# Nanobody mutants against the addiction module toxin RelE

Target, RelE from Spirochaetales: MRIFKTKRFTKLSDKAGITDTDLITAAEEVNRGEYEADLGGGVFKKRVARVGAGKSGGYRVILFFRQDERLIFSYVFAKSNRGNIDDAELRAFRATAKGDLEYTEDQMNAFVKKGLYKELGA

Starting nanobody, numbered sequentially along the chain: QVQLVESGGALVQPGGSLRLSCAASGFTSTNALLRWYRQAPGKEREWVAGMFIKSGGTSYEDSVKGRFTISRDDARNTVYLQMNSLKPEDTAVYYCNVYGKYDYWGQGTQVTVSS

Structure prediction before any mutation:
Amino acid sequence: MRIFKTKRFTKLSDKAGITDTDLITAAEEVNRGEYEADLGGGVFKKRVARVGAGKSGGYRVILFFRQDERLIFSYVFAKSNRGNIDDAELRAFRATAKGDLEYTEDQMNAFVKKGLYKELGA
Amino acid sequence: QVQLVESGGALVQPGGSLRLSCAASGFTSTNALLRWYRQAPGKEREWVAGMFIKSGGTSYEDSVKGRFTISRDDARNTVYLQMNSLKPEDTAVYYCNVYGKYDYWGQGTQVTVSS
Repeated sequence: MRIFKTKRFTKLSDKAGITDTDLITAAEEVNRGEYEADLGGGVFKKRVARVGAGKSGGYRVILFFRQDERLIFSYVFAKSNRGNIDDAELRAFRATAKGDLEYTEDQMNAFVKKGLYKELGA
Repeated sequence: QVQLVESGGALVQPGGSLRLSCAASGFTSTNALLRWYRQAPGKEREWVAGMFIKSGGTSYEDSVKGRFTISRDDARNTVYLQMNSLKPEDTAVYYCNVYGKYDYWGQGTQVTVSS
């Protein structure tokens, strides 16, 4: 499975102190069926724990996922700052996920070269 | 052509149990996510449970954890949802889904939890 983060997610995760190791662990958990919610259209919500915060007190990531093929980290929020994404945001994520999950491997390679995505574990 | 046919929906009293079945035909993928969704009248369809065919890994929406169990019989190409301790808020049309490269949906089965 190839794992990516968007430019937007990179900025947010860096500010949150979430490491690439934390993200790779979360992606492997999702690929095994360990996620908080399936939001439809390939959009998933996953808890990412902070040190000392416990699972319920940590971050939530929004990711686009197709098992054993591709996982793209798209957004992150602290539960203390907002409880959930709204319906308009979810519709936008589903539209984006449709594109992001249908790109060819060559297209994804080109996007990484251009700095639009960063591949994890490469 | 993939077809998904749900069955086992019924009227049941609160605290009761049901087992829903989803018979799949024309589908032999080893890399798919089996899902149950439900839709109550006037509400958006919501995810209930998922199972990865390859790993057997399962996940559940918080309100059904410990009450509902997704399972599979490979020999019968059938997916089950065992629903225990049913509540009135579980009343909905339940849909079986296979998610992978393609997204296949059944037509649904009605579950009604009422005294």

All structures and effects on binding were computed, and none was confirmed by experiment.

1. T58H made predicted binding weaker than that of the starting design, the first incumbent. T58, in CDR2, had only grazed target G33, and the mutant had no reliable pose. So slight a contact did not explain the loss.

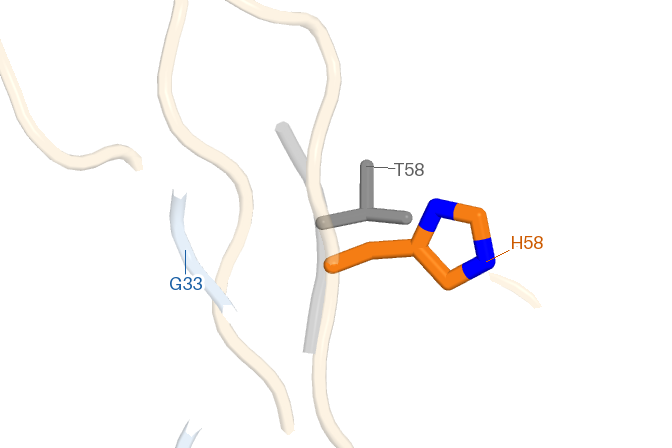
T58H beside target G33, with the old side chain in gray, the new one in orange and the target in blue. Only one of the repeated predictions is pictured each time, with dashes for its possible hydrogen bonds; the description keeps to bonds found in a majority of the models.

2. With Y99H, the nanobody was predicted to bind more loosely. Y99, in CDR3, had packed against target G42 and hydrogen-bonded to the backbone of target F65. The mutant could not be placed confidently, perhaps because the shorter histidine could not reach both partners.

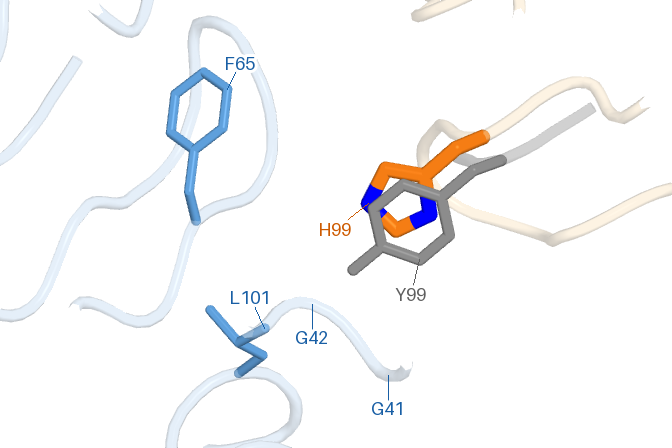
Y99H with target G41, G42, F65 and L101.

3. L33F gave an impaired binder in the model. L33, in CDR1, had rested on F44 in a target strand, and no dependable complex emerged after the change. Phenylalanine kept the hydrophobic character, so its bulk or rigid shape was the likelier problem.

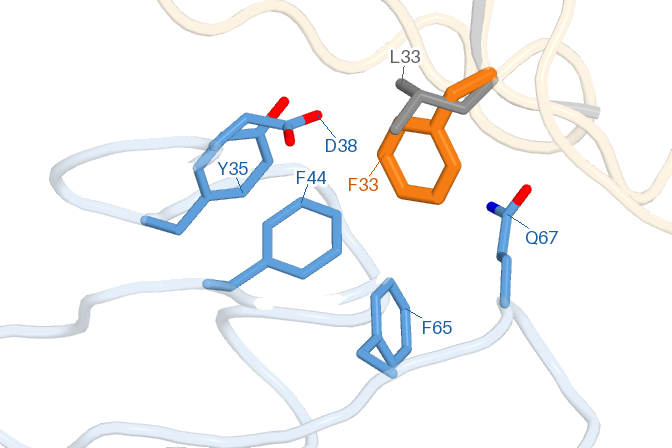
L33F laid onto the incumbent's pose, with target Y35, F44 and F65.

4. For N31D, computed affinity went down. Binder N31, in CDR1, had lightly touched target Q67 and D68. The mutant's pose was uncertain, but a new negative charge near the acidic target D68 and E69 was plausibly unfavorable.

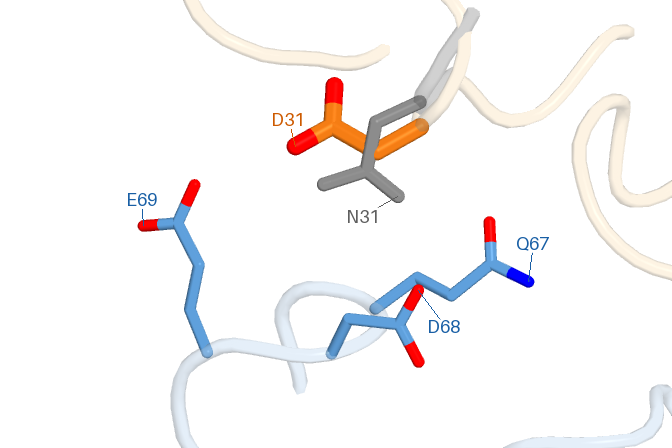
N31D laid onto the incumbent's pose, with target Q67, D68 and E69.

5. When F52Y was introduced, predicted binding was weakened. F52, in CDR2, had packed against target R32, G33, Y35, F65 and Q67. Adding a single hydroxyl left no trustworthy pose, suggesting that this site had little room to spare.

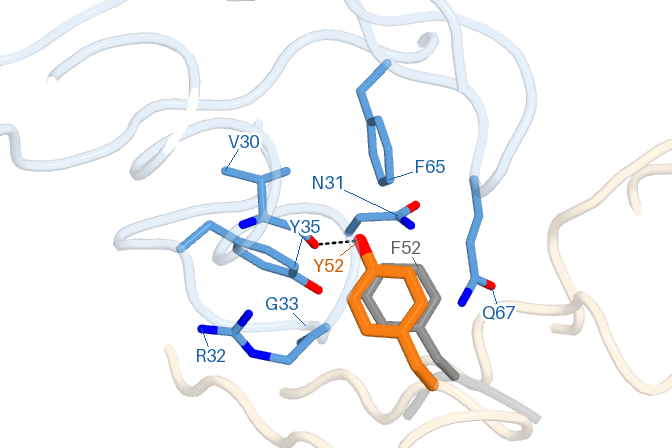
F52Y with target R32, G33, Y35, F65 and Q67.

6. The S59Q+K101P mutant was expected to bind less avidly than the incumbent. S59, in CDR2, had lain against target Y35, while K101, in CDR3, had brushed target R66. The mutant found no convincing placement. Either the longer glutamine or the backbone constraint of proline could have been responsible.

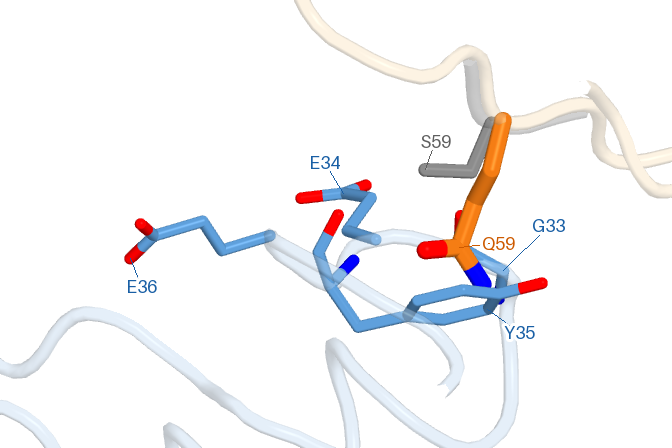
S59Q laid onto the incumbent's pose, with target G33, E34, Y35 and E36.

7. G50V+F52M made modelled binding weaker, and the pose was unreliable. Valine added bulk where G50, in CDR2, had just reached target Y35, and methionine replaced the broadly packed ring of F52 with a flexible chain. Their effects could not be separated.

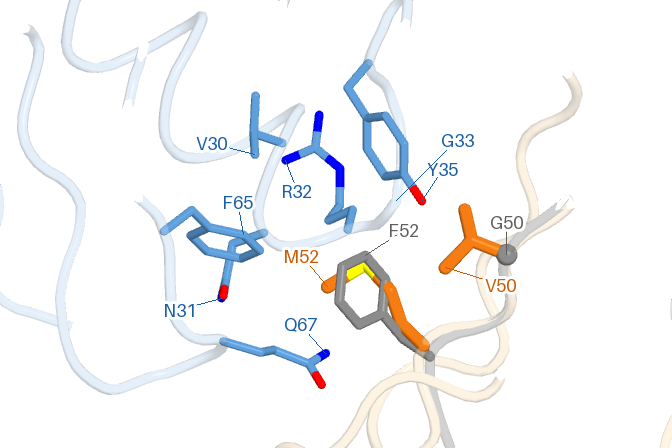
G50V+F52M laid onto the incumbent's pose, with target R32, G33, Y35, F65 and Q67.

8. With F52N, the nanobody was predicted to bind more tightly, and this mutant became the incumbent. N52 gave up most of the ring's packing but stayed against target R32 and formed hydrogen bonds to target Q67 and the backbone of target N31. Binder N31 gained packing and a hydrogen bond with target D68, and binder L33 reached target Y35. These gains apparently outweighed the loss of binder K54's salt bridge to target D68 and of binder Y99's contact with target G42.

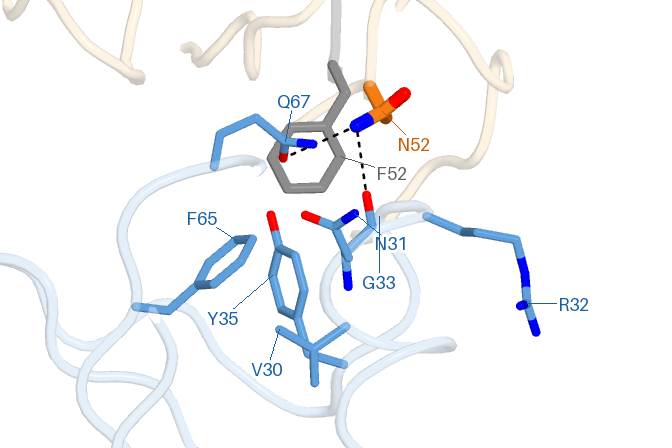
F52N with target N31, R32, Y35 and Q67.

9. T58H+G100T gave an improved binder in the model and was carried forward. H58 skimmed target R32, G33 and E34, while T100, in CDR3, kept only the faint contact with target R66 and dropped that with Q67. Framework W47 gained packing on target E36. T58H alone had fared poorly in the starting design, so either N52 or T100 may have altered its effect.

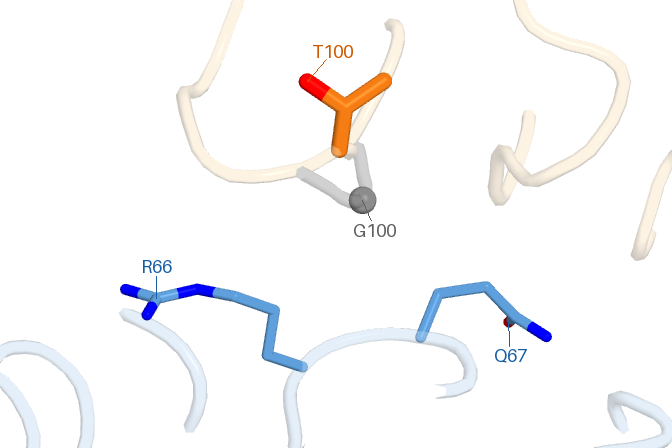
G100T with target R66 and Q67.

10. For Y99W, computed affinity fell. Tryptophan kept the packing on target F44 and added G42, but lost the hydrogen bond to the target F65 backbone. Binder L33 also left target Y35. Extra aromatic surface seemingly could not replace a well-placed tyrosine hydroxyl.

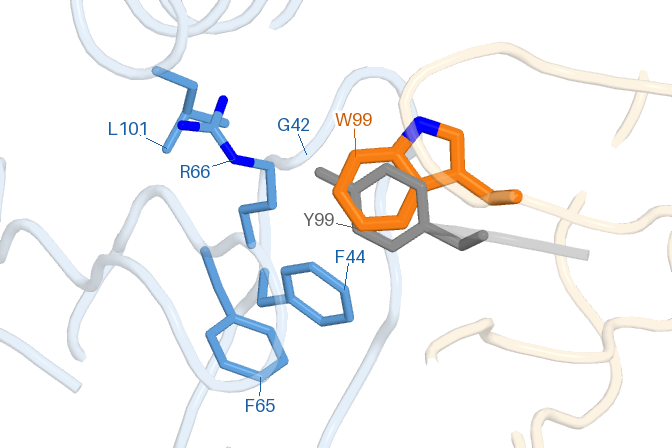
Y99W with target G42, F44, F65 and L101.

11. When N52S+G57R was introduced, predicted binding was greatly weakened and no reliable pose remained. N52 had supplied two hydrogen bonds, and G57, in CDR2, had made a backbone-to-backbone hydrogen bond with target R32. Arginine may have disturbed that close approach or repelled R32, although the serine's share was unknown.

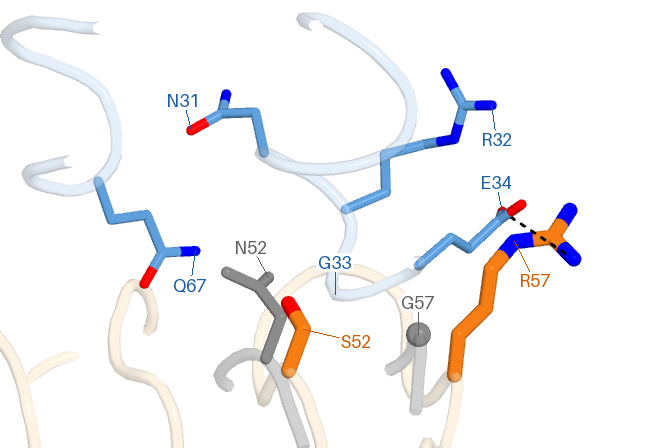
N52S+G57R with target N31, R32, G33, E34 and Q67.

12. The N52A mutant was expected to bind more avidly and replaced the incumbent. Alanine gave up both hydrogen bonds and made only light contact with target N31, R32, G33 and Q67. Binder W47 stopped packing on target E36, and framework D62 moved away from that same acidic residue, possibly easing repulsion. The asparagine's bonds were thus dispensable, and a small side chain may simply have let CDR2 settle better.

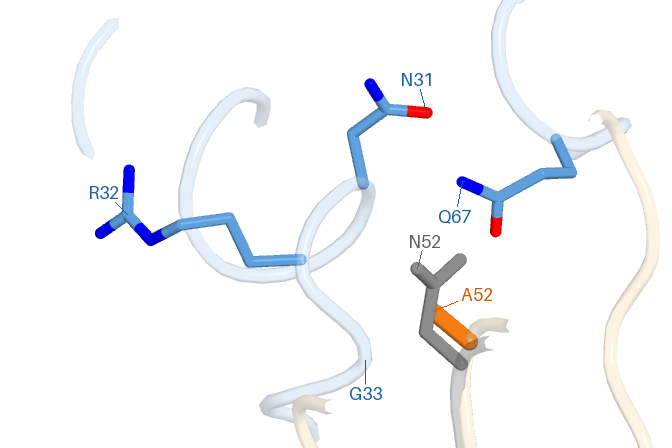
N52A with target N31, R32, G33 and Q67.

13. A52V+S59A+Y99G made predicted binding much weaker, with no credible pose. S59 had packed on target Y35 and hydrogen-bonded to the backbone of target G33 and Y35, and Y99 had engaged target F44 and F65. The mutations removed the serine hydroxyl and the whole tyrosine side chain while enlarging residue 52, so none could be singled out.

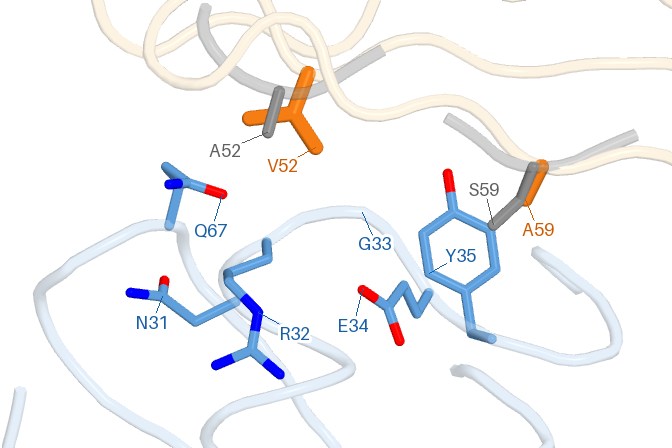
A52V+S59A with target R32, G33, Y35 and Q67.

14. With R35Y, the nanobody was predicted to bind far more loosely and could not be placed with confidence. R35, at the end of CDR1, had packed against D38 in a target strand and formed a salt bridge with it. Neutral tyrosine could not supply that charge pairing, which probably anchored the interface.

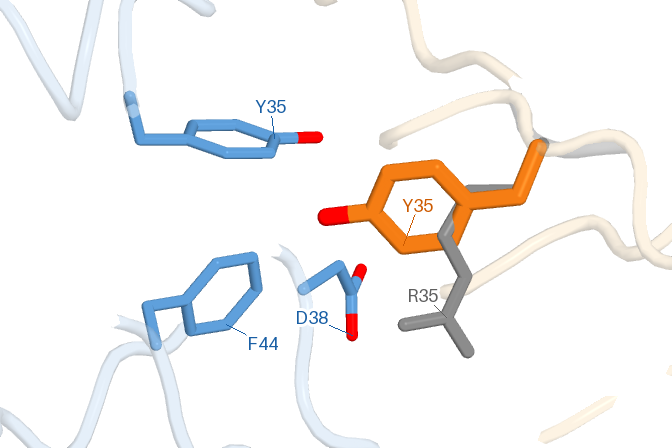
R35Y laid onto the incumbent's pose, with target Y35, D38 and F44.

15. A32G+K54N+G56K gave an improved binder in the model and became the incumbent. In CDR1, a faint contact between A32 and target Q67 became a backbone hydrogen bond from G32. In CDR2, N54 hydrogen-bonded to target Q67 and D68, replacing the salt bridge to D68 that K54 showed in the incumbent. K56 grazed target R32, where glycine had made no steady contact.

Binder N31 also gained a bond to the target Q67 backbone, while binder R35 lost its packing on target D38. The richer network around Q67 plausibly explained the gain, though no mutation was tested alone.

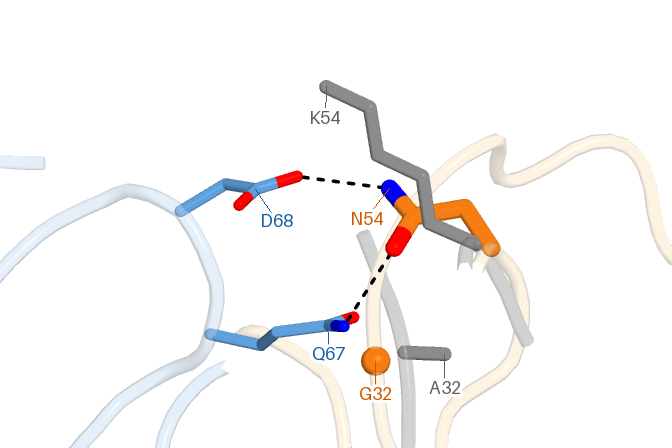
A32G+K54N with target Q67 and D68.

16. For T30S+T100G, computed affinity rose, and the mutant was retained. Residue 30, in CDR1, had no steady target contact before or after, and the restored G100 merely brushed target R66, as threonine had. Binder N31 gained a hydrogen bond to target E69, and binder L33 packed on target Q67. Binder S55 lost its bond to the target R32 backbone, and binder K101 its packing on target R66. The benefit appeared indirect, perhaps arising from loop repositioning.

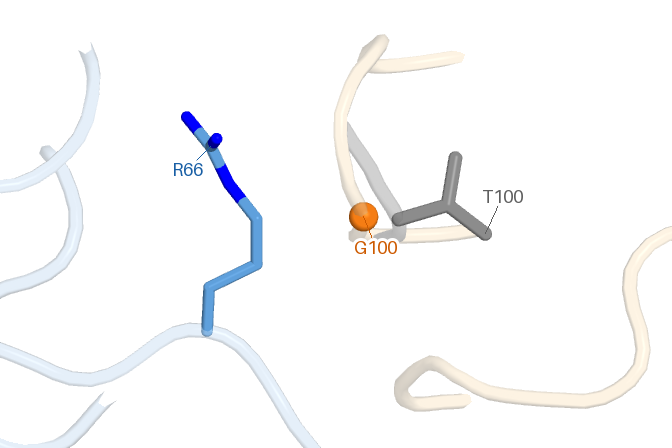
T100G with target R66.

17. When G32A+Y99W was introduced, predicted binding was sharply weakened. A32 lost the backbone hydrogen bond to target Q67, and W99 kept its packing on target G42 and F44 but again lacked the bond to F65. Binder N31 lost its bonds to target Q67 and E69, although binder S55 regained its bond to target R32. Y99W had been unfavorable alone, and the alanine may have compounded this by unsettling CDR1.

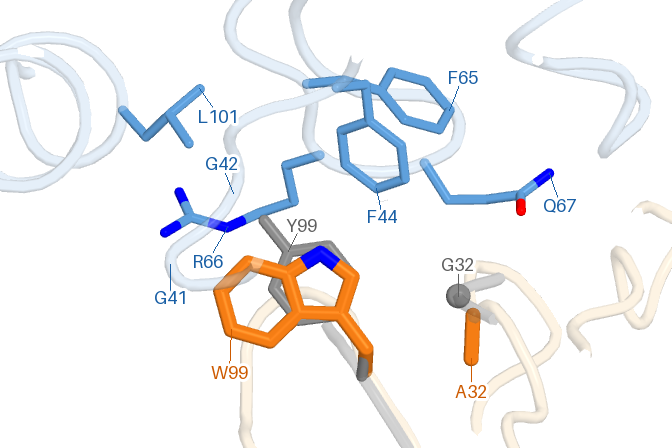
G32A+Y99W with target G42, F44, F65 and Q67.

18. The K101L mutant was expected to bind much less avidly. Lysine and leucine both made only marginal contact with target R66, so the local contacts did not explain the drop. Binder N31 lost its hydrogen bond to target E69, and binder H58 its backbone bond to target G33, suggesting a wider shift in the pose.

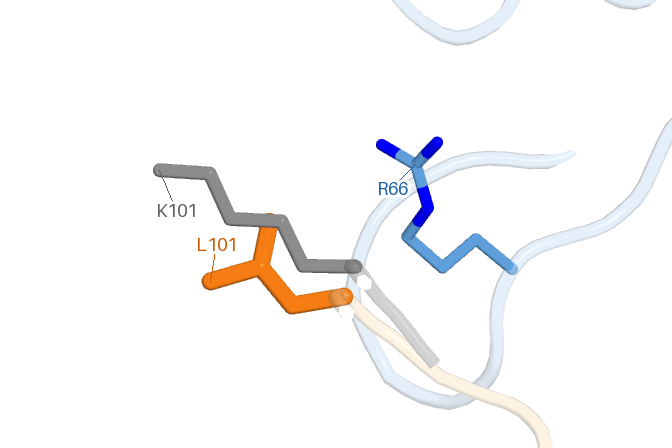
K101L with target R66.

19. N54G+S59D made modelled binding far weaker and left no dependable pose. Glycine removed the amide that had bonded to target Q67 and D68. Aspartate put a negative charge where S59 had bonded to the backbone of target G33 and Y35, near the acidic target E34 and E36. Either mutation could have caused the loss.

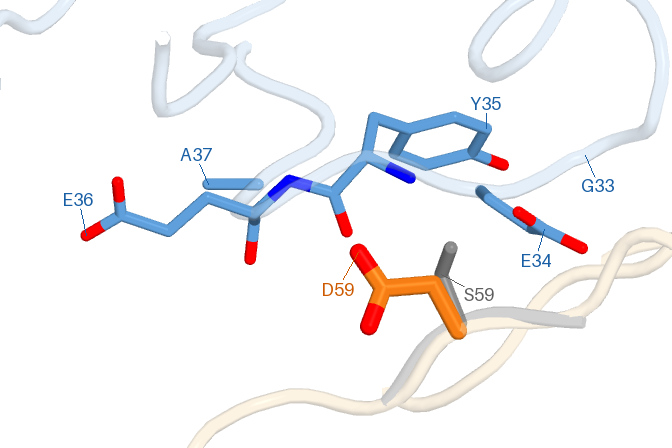
S59D laid onto the incumbent's pose, with target G33, E34, Y35 and E36.

The best design was mutant 16, which carried T30S+A32G+F52A+K54N+G56K+T58H relative to the start. It was predicted to bind far better than the starting nanobody, with a confidently modelled interface.

Final sequence: QVQLVESGGALVQPGGSLRLSCAASGFTSSNGLLRWYRQAPGKEREWVAGMAINSKGHSYEDSVKGRFTISRDDARNTVYLQMNSLKPEDTAVYYCNVYGKYDYWGQGTQVTVSS

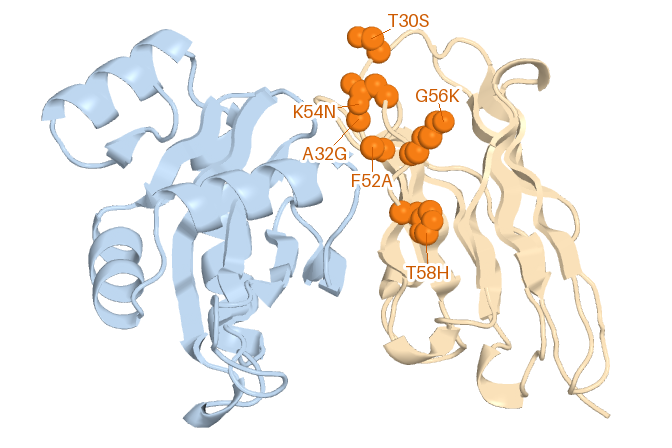
The final complex, with the target in pale blue, the binder in pale orange and side chains that differ from the start as orange spheres.

The predictions favored a binder that engaged three parts of this target. On the strands, target D38 called for a positive partner, binder R35, supported by a hydrogen bond from binder Y37 and packing from W47. Around target F44 and F65, the preferred residues were leucine at binder position 33 and tyrosine at 99, which combined packing with a hydrogen bond to the backbone.

At target Q67, D68 and E69, the predictions favored neutral hydrogen-bonding groups: asparagines at binder positions 31 and 54, and the backbone of glycine at 32. Along target R32 to Y35, they favored a close-fitting CDR2, with a small alanine at 52, backbone pairing through G57 and H58, and serine at 59. Support for the choices at 32, 54, 57 and 59 came from contacts and combined mutations only.

The changes to avoid were loss of the charge at binder position 35, aromatic rings at 33 or 52, histidine or tryptophan at 99, and probably new acidic residues near the target's own. Lysine at binder position 101 was also preferred to leucine, despite its slight contact with the target.